Scientist: The target is ribose-phosphate pyrophosphokinase: MFRLKLNDQDVFYKHFTFPGGEEHIKIQKAGIPVGHVQNVVIDAHIKSSADFIELALLVNAVRGLGNVDRLTTFHAYIPYFPYARQDRHCDFGEPLSVKWAAEFINSMNFDRVAIKDPHSHVVTSLINNVHVVPQDYIVRQYLGWFIRGNNAVLVAPDGGAAKKTEALSLSLDGVPVVYGHKNRDTKTGEIIGVSITNPELIKDCYLVVVDDICDGGRTFVELGKELQKHKPKHMTLFVTHGIFSKGLSVFDGIYDAVYADTVWWENITADGLPFKTENTGRVK

The starting design is a 64-residue minibinder: VNYSDLGPDETAVVVYLRKNGKSRLFLVRVPYTDDDTGEELDDDEFEDKPNRKLKKIYEDFFGQ

Where does it sit?

Colleague: All structures and effects on binding here come from a model's predictions, not from measurement. The binder's first strand pairs with the target backbone at D256, V258 and A260, and its second strand pairs at K276. Their side chains meet target L248, Y259, W265 and F275, while the binder's helix lies against target Y142, W145 and F146.

Scientist: What does R24S, in the binder's second strand, do?

Colleague: It scores about level with the start. R24 sits near target K276, another positive charge, and serine makes no lasting contact. Removing that possible repulsion brings no net gain, so the start remains the working design.

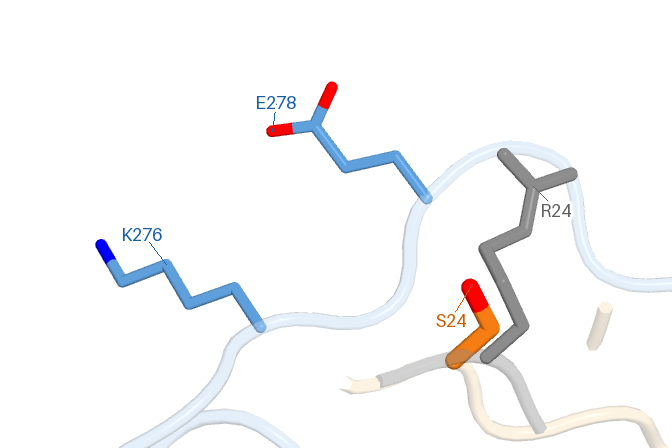
R24S beside target K276 and E278, with the old side chain gray, the new one orange and target residues blue. These views use one predicted model apiece and draw its polar contacts as dashes; the description keeps to bonds found in a majority of the models.

Scientist: And S4V/L54Q, in the N-terminal loop and the helix?

Colleague: That scores far below the start and is dropped. S4 has no steady contact, whereas L54 rests against target Y142. The variant cannot be placed reliably. A polar amide may suit that aromatic neighbor poorly, but the two replacements aren't separated.

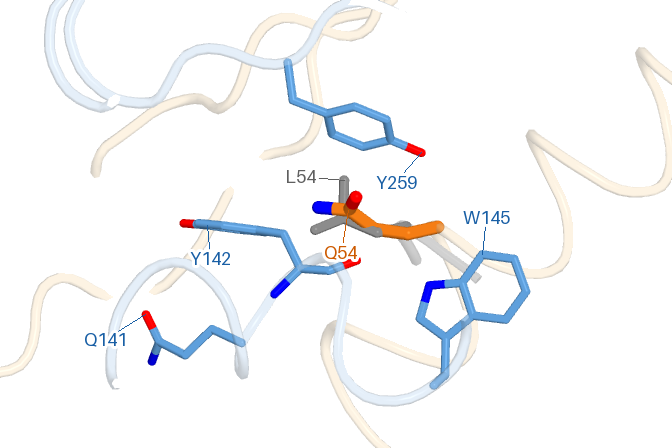
L54Q among target Q141, Y142, W145 and Y259.

Scientist: What about D5G/A12S/D48E, spread over the loop, first strand and helix?

Colleague: It is a better predicted binder and becomes the working design. The pose shifts. D5 only grazes target R282, while G5 makes a backbone hydrogen bond to R112. Position 12 trades contact with target W265 for a backbone hydrogen bond to Y142. Position 48 has no steady partner either way, though binder E47 gains a salt bridge to target R140. No single replacement can take the credit.

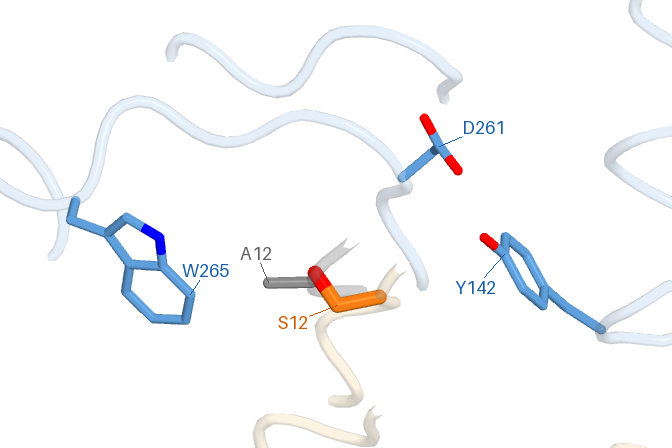
A12S with target Y142, D261 and W265.

Scientist: How does K53R in the helix fare?

Colleague: It scores about the same and isn't kept. In the working design, K53 forms a salt bridge with target E278 and touches T280. Arginine keeps the charge but holds neither contact, which suggests they contribute little.

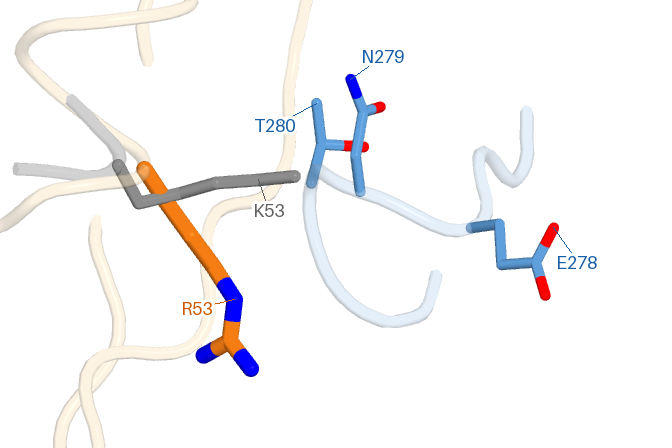
K53R near target E278, N279 and T280.

Scientist: And L27P in the second strand?

Colleague: This step scores below the working design. L27 lies against target W265, F275 and T277 and pairs with the backbone at K276 and E278. Proline retains only the aromatic contacts, and the binder shifts. It lacks a backbone NH and fits strands badly, which probably breaks the pairing.

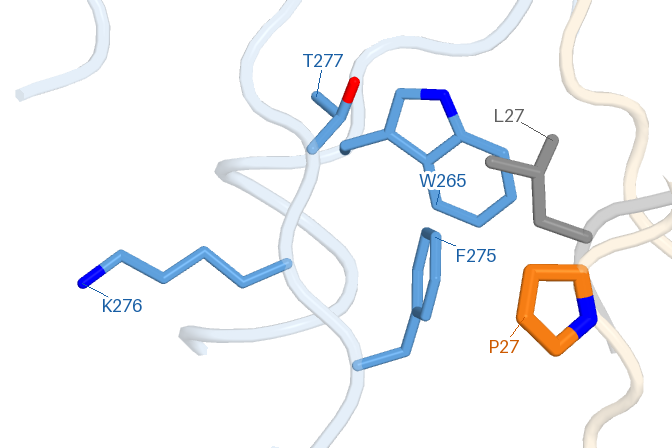
L27P with target W265, F275, K276 and T277.

Scientist: Suppose K53R comes with a second-strand replacement, as F26L/K53R?

Colleague: The pair scores above the working design, and both carry forward. Since K53R alone changes little, F26L seems responsible, at least alongside arginine. The local contacts don't explain it: F26 touches target K276, leucine has no steady partner, and R53 just brushes T280. Elsewhere, binder L6 and L25 gain contacts with target V133 and I268, respectively.

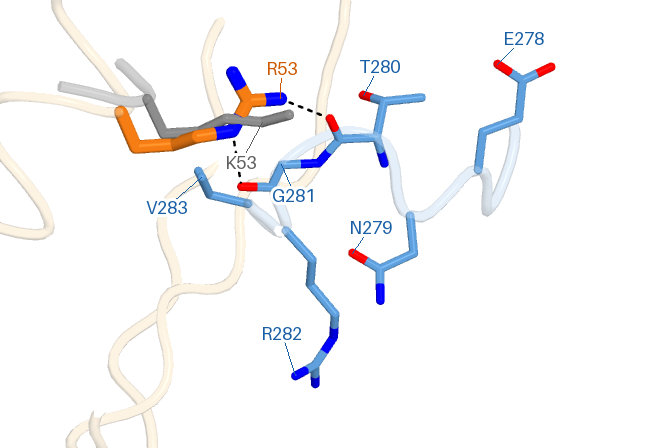
K53R beside the target stretch from E278 to V283.

Scientist: What happens with Y3L in the N-terminal loop?

Colleague: It makes a far poorer predicted binder, so tyrosine stays. Y3 spans target V133, P134 and Y137, while leucine reaches only Y137. The binder's helix also loses hydrogen bonds to target R140 and Q141. The broad ring may seat the loop in a way the smaller leucine cannot.

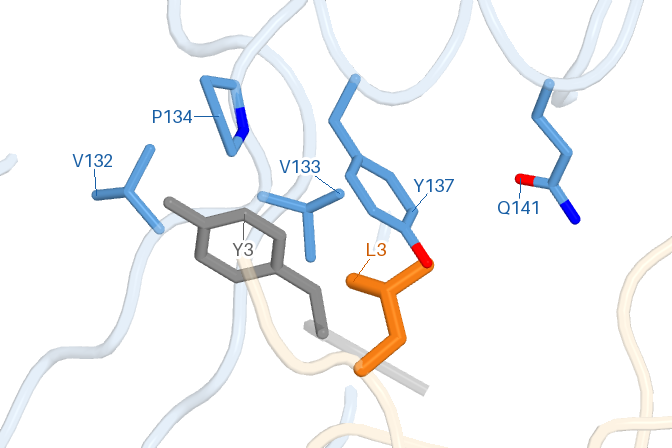
Y3L with target V133, P134, Y137 and Q141.

Scientist: And G5D, restoring the loop's original aspartate?

Colleague: That scores above the working design and replaces it. Glycine now only skims target R112, whereas aspartate forms a salt bridge with it and contacts A114. Binder V1 also settles against target P134 and Y137. The starting D5 lacks this bridge, so the charge's value probably depends on the shifted pose.

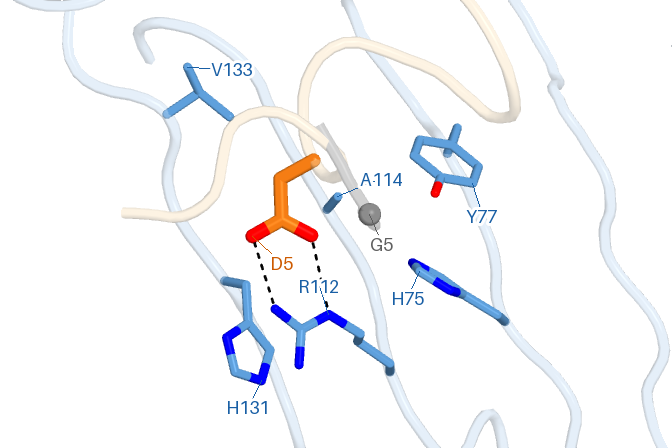
G5D near target Y77, R112 and A114, with the old binder laid onto the new pose.

Scientist: What about D9M/Y58M, in the loop and helix?

Colleague: It scores far below the working design. D9 has salt bridges to target R3 and K5, which methionine exchanges for contacts with V41, I42 and D43. Y58 nestles against target W145, F146 and H234, hydrogen bonding to the histidine, while M58 touches W145 and Y259. Both replacements give up polar interactions, and either could account for the drop.

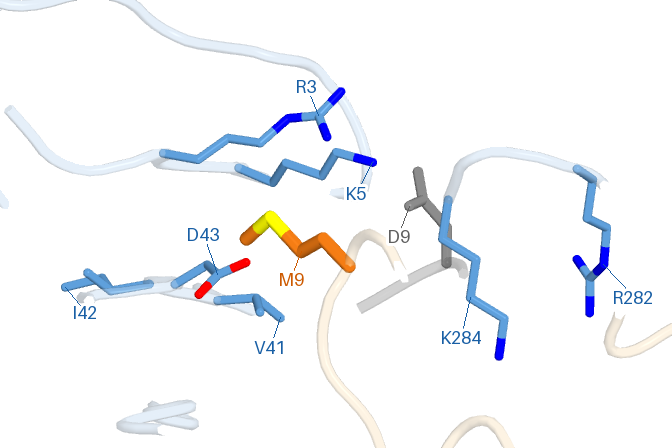
D9M among target R3, K5, V41, I42 and D43.

Scientist: How does L25I/L27T do in the second strand?

Colleague: It is roughly a tie, and the leucines stay. I25 keeps target L248 but loses F275 and the backbone pairing with K276. T27 gives up leucine's packing and pairing for glancing contacts around target W265 and T277. The contacts don't explain why this costs so little, and they caution against blaming the L27P result on lost pairing alone.

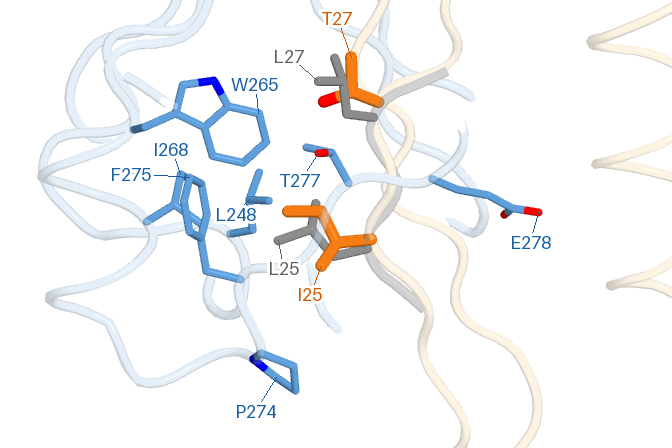
L25I/L27T with target L248, W265, F275 and T277.

Scientist: And R29E/F46V/R53L, across the second strand and helix?

Colleague: That is a poorer predicted binder. Position 29 keeps its backbone pairing with target E278 but loses that with T280. F46's light touch on target Q141 disappears, and leucine cannot make R53's hydrogen bond to T280. A looser hold around T280 is plausible, though the replacements share the result.

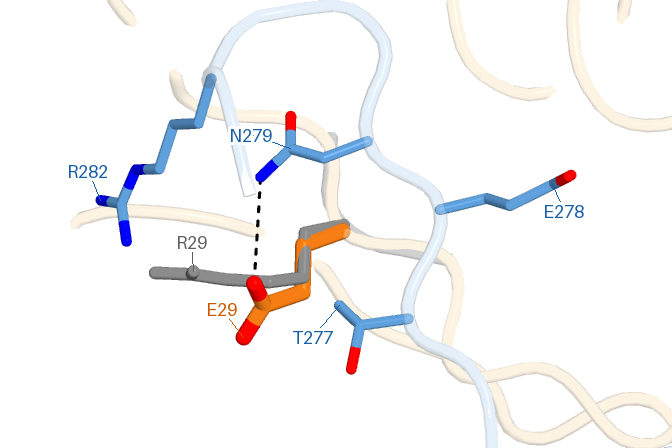
R29E near target T277, E278, N279 and R282.

Scientist: What does P8I/R18E do, in the loop and first strand?

Colleague: The step lands far below the working design. R18 forms a salt bridge with target D252. Glutamate keeps the backbone pairing with D256 and adds a hydrogen bond to G253, but puts negative charge beside D252. Repulsion is a likely contributor, although P8I also loses target D43 while keeping Y77.

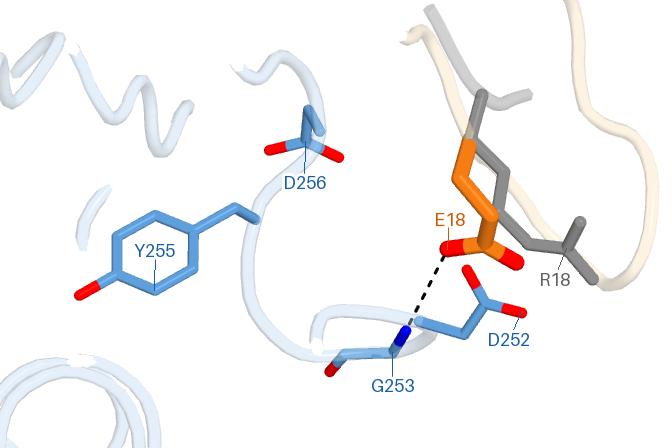
R18E with target D252, G253 and D256.

Scientist: And L6E in the loop?

Colleague: It scores below the working design. L6 leans on target Y137 and makes a backbone hydrogen bond to K116. Glutamate has only faint contact with Y77 and R112, and binder V1 loses its packing too. A nonpolar side chain seems better suited to holding the loop against that ring.

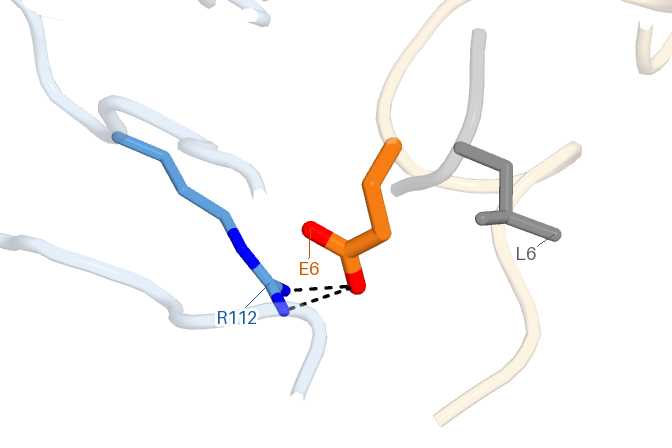
L6E near target R112, with the old binder laid onto the new pose.

Scientist: What about D5K/L26F, in the loop and second strand?

Colleague: The result is a poorer predicted binder. Lysine makes a backbone hydrogen bond to target R112 but cannot replace the salt bridge. L26, which in the working design now touches target K276 and E278, becomes a phenylalanine with no lasting contact. Both losses fit earlier steps, but their shares are unknown.

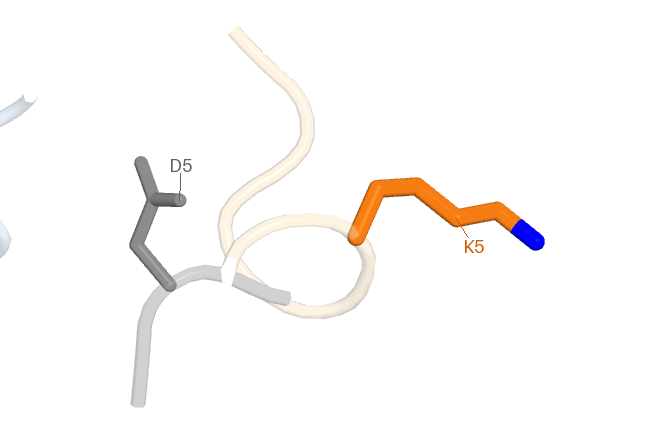
D5K, with the old binder laid onto the new pose.

Scientist: How about Y16H/R29I/Y58G, in both strands and the helix?

Colleague: It scores far below the working design. Y16 contacts target L248 and V258 and hydrogen bonds to D252, R29 pairs with the target backbone, and Y58 sits among target aromatics. The variant has no dependable placement, so its contacts are unknown. Losing two tyrosines may remove too much packing.

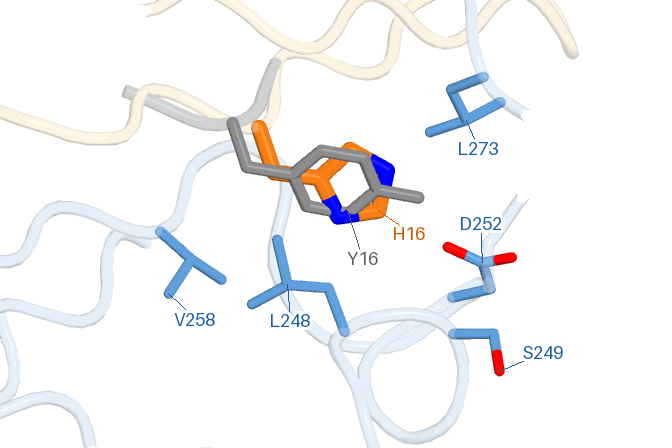
Y16H among target L248, D252, V258 and L273.

Scientist: And V13T/R24P, one in each strand?

Colleague: This is a far poorer predicted binder. V13 sits against target Y142 and Y259, R24 has no steady partner, and the variant's pose is uncertain. Threonine brings a hydroxyl to an aromatic patch, and proline could distort the strand even where serine is tolerated. Either might be responsible.

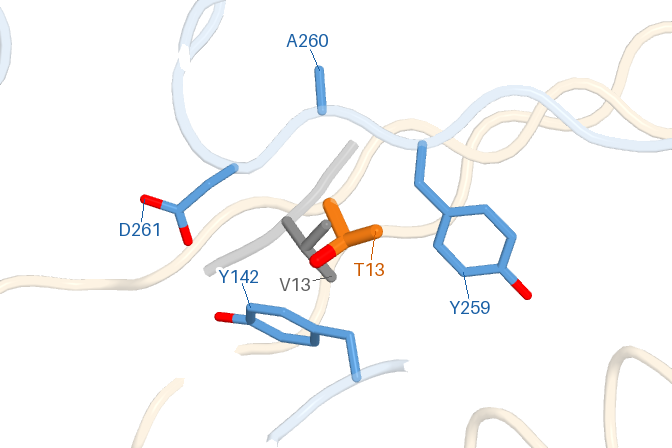
V13T with target Y142, Y259, A260 and D261.

Scientist: What of V1L/L26F/G38S, at the N-terminus, in the second strand and in the loop after it?

Colleague: It scores far below the working design. V1's contacts with target P134 and Y137 vanish, as do L26's with K276 and E278. Position 38 has no steady contact before or after. The binder shifts, and D5 loses its bridge to target R112, but the cause can't be pinned on one replacement.

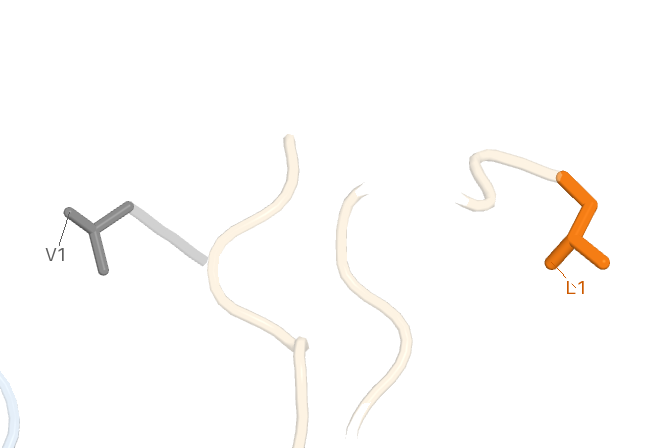
V1L, with the old binder laid onto the new pose.

Scientist: Which design comes out best overall?

Colleague: The one carrying A12S/F26L/D48E/K53R, with D5 restored. It scores far above the start, and its interface is predicted with confidence: VNYSDLGPDETSVVVYLRKNGKSRLLLVRVPYTDDDTGEELDDDEFEEKPNRRLKKIYEDFFGQ

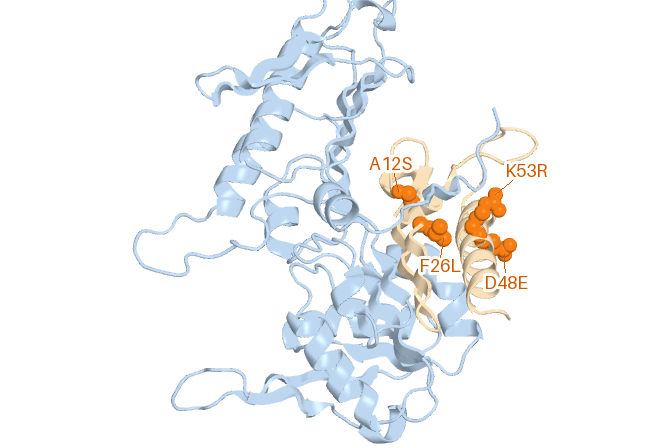
The final complex, with the target pale blue, the binder pale orange and side chains that differ from the start as orange spheres.

Scientist: So what does this target want from a binder?

Colleague: The predictions favor two strands paired with the target's backbone, supported by a loop and a helix. Single replacements give the clearest evidence in the binder's loop: an aromatic Y3, an acidic D5 facing target R112, and a nonpolar L6 against target Y137.

Combined replacements suggest, less firmly, keeping binder D9 acidic for target R3 and K5, and binder R18 basic for target D252. They also point to nonpolar V13 and L54 against target Y142, and to tyrosines at binder positions 16 and 58, which both pack and hydrogen bond. Leucine is favored over phenylalanine at 26, while R24S, K53R and L25I/L27T are tolerated. The predictions argue against proline in the strands, reversed charges at the salt bridges to target R112 and D252, and polar replacements at binder positions 6, 13 and 54.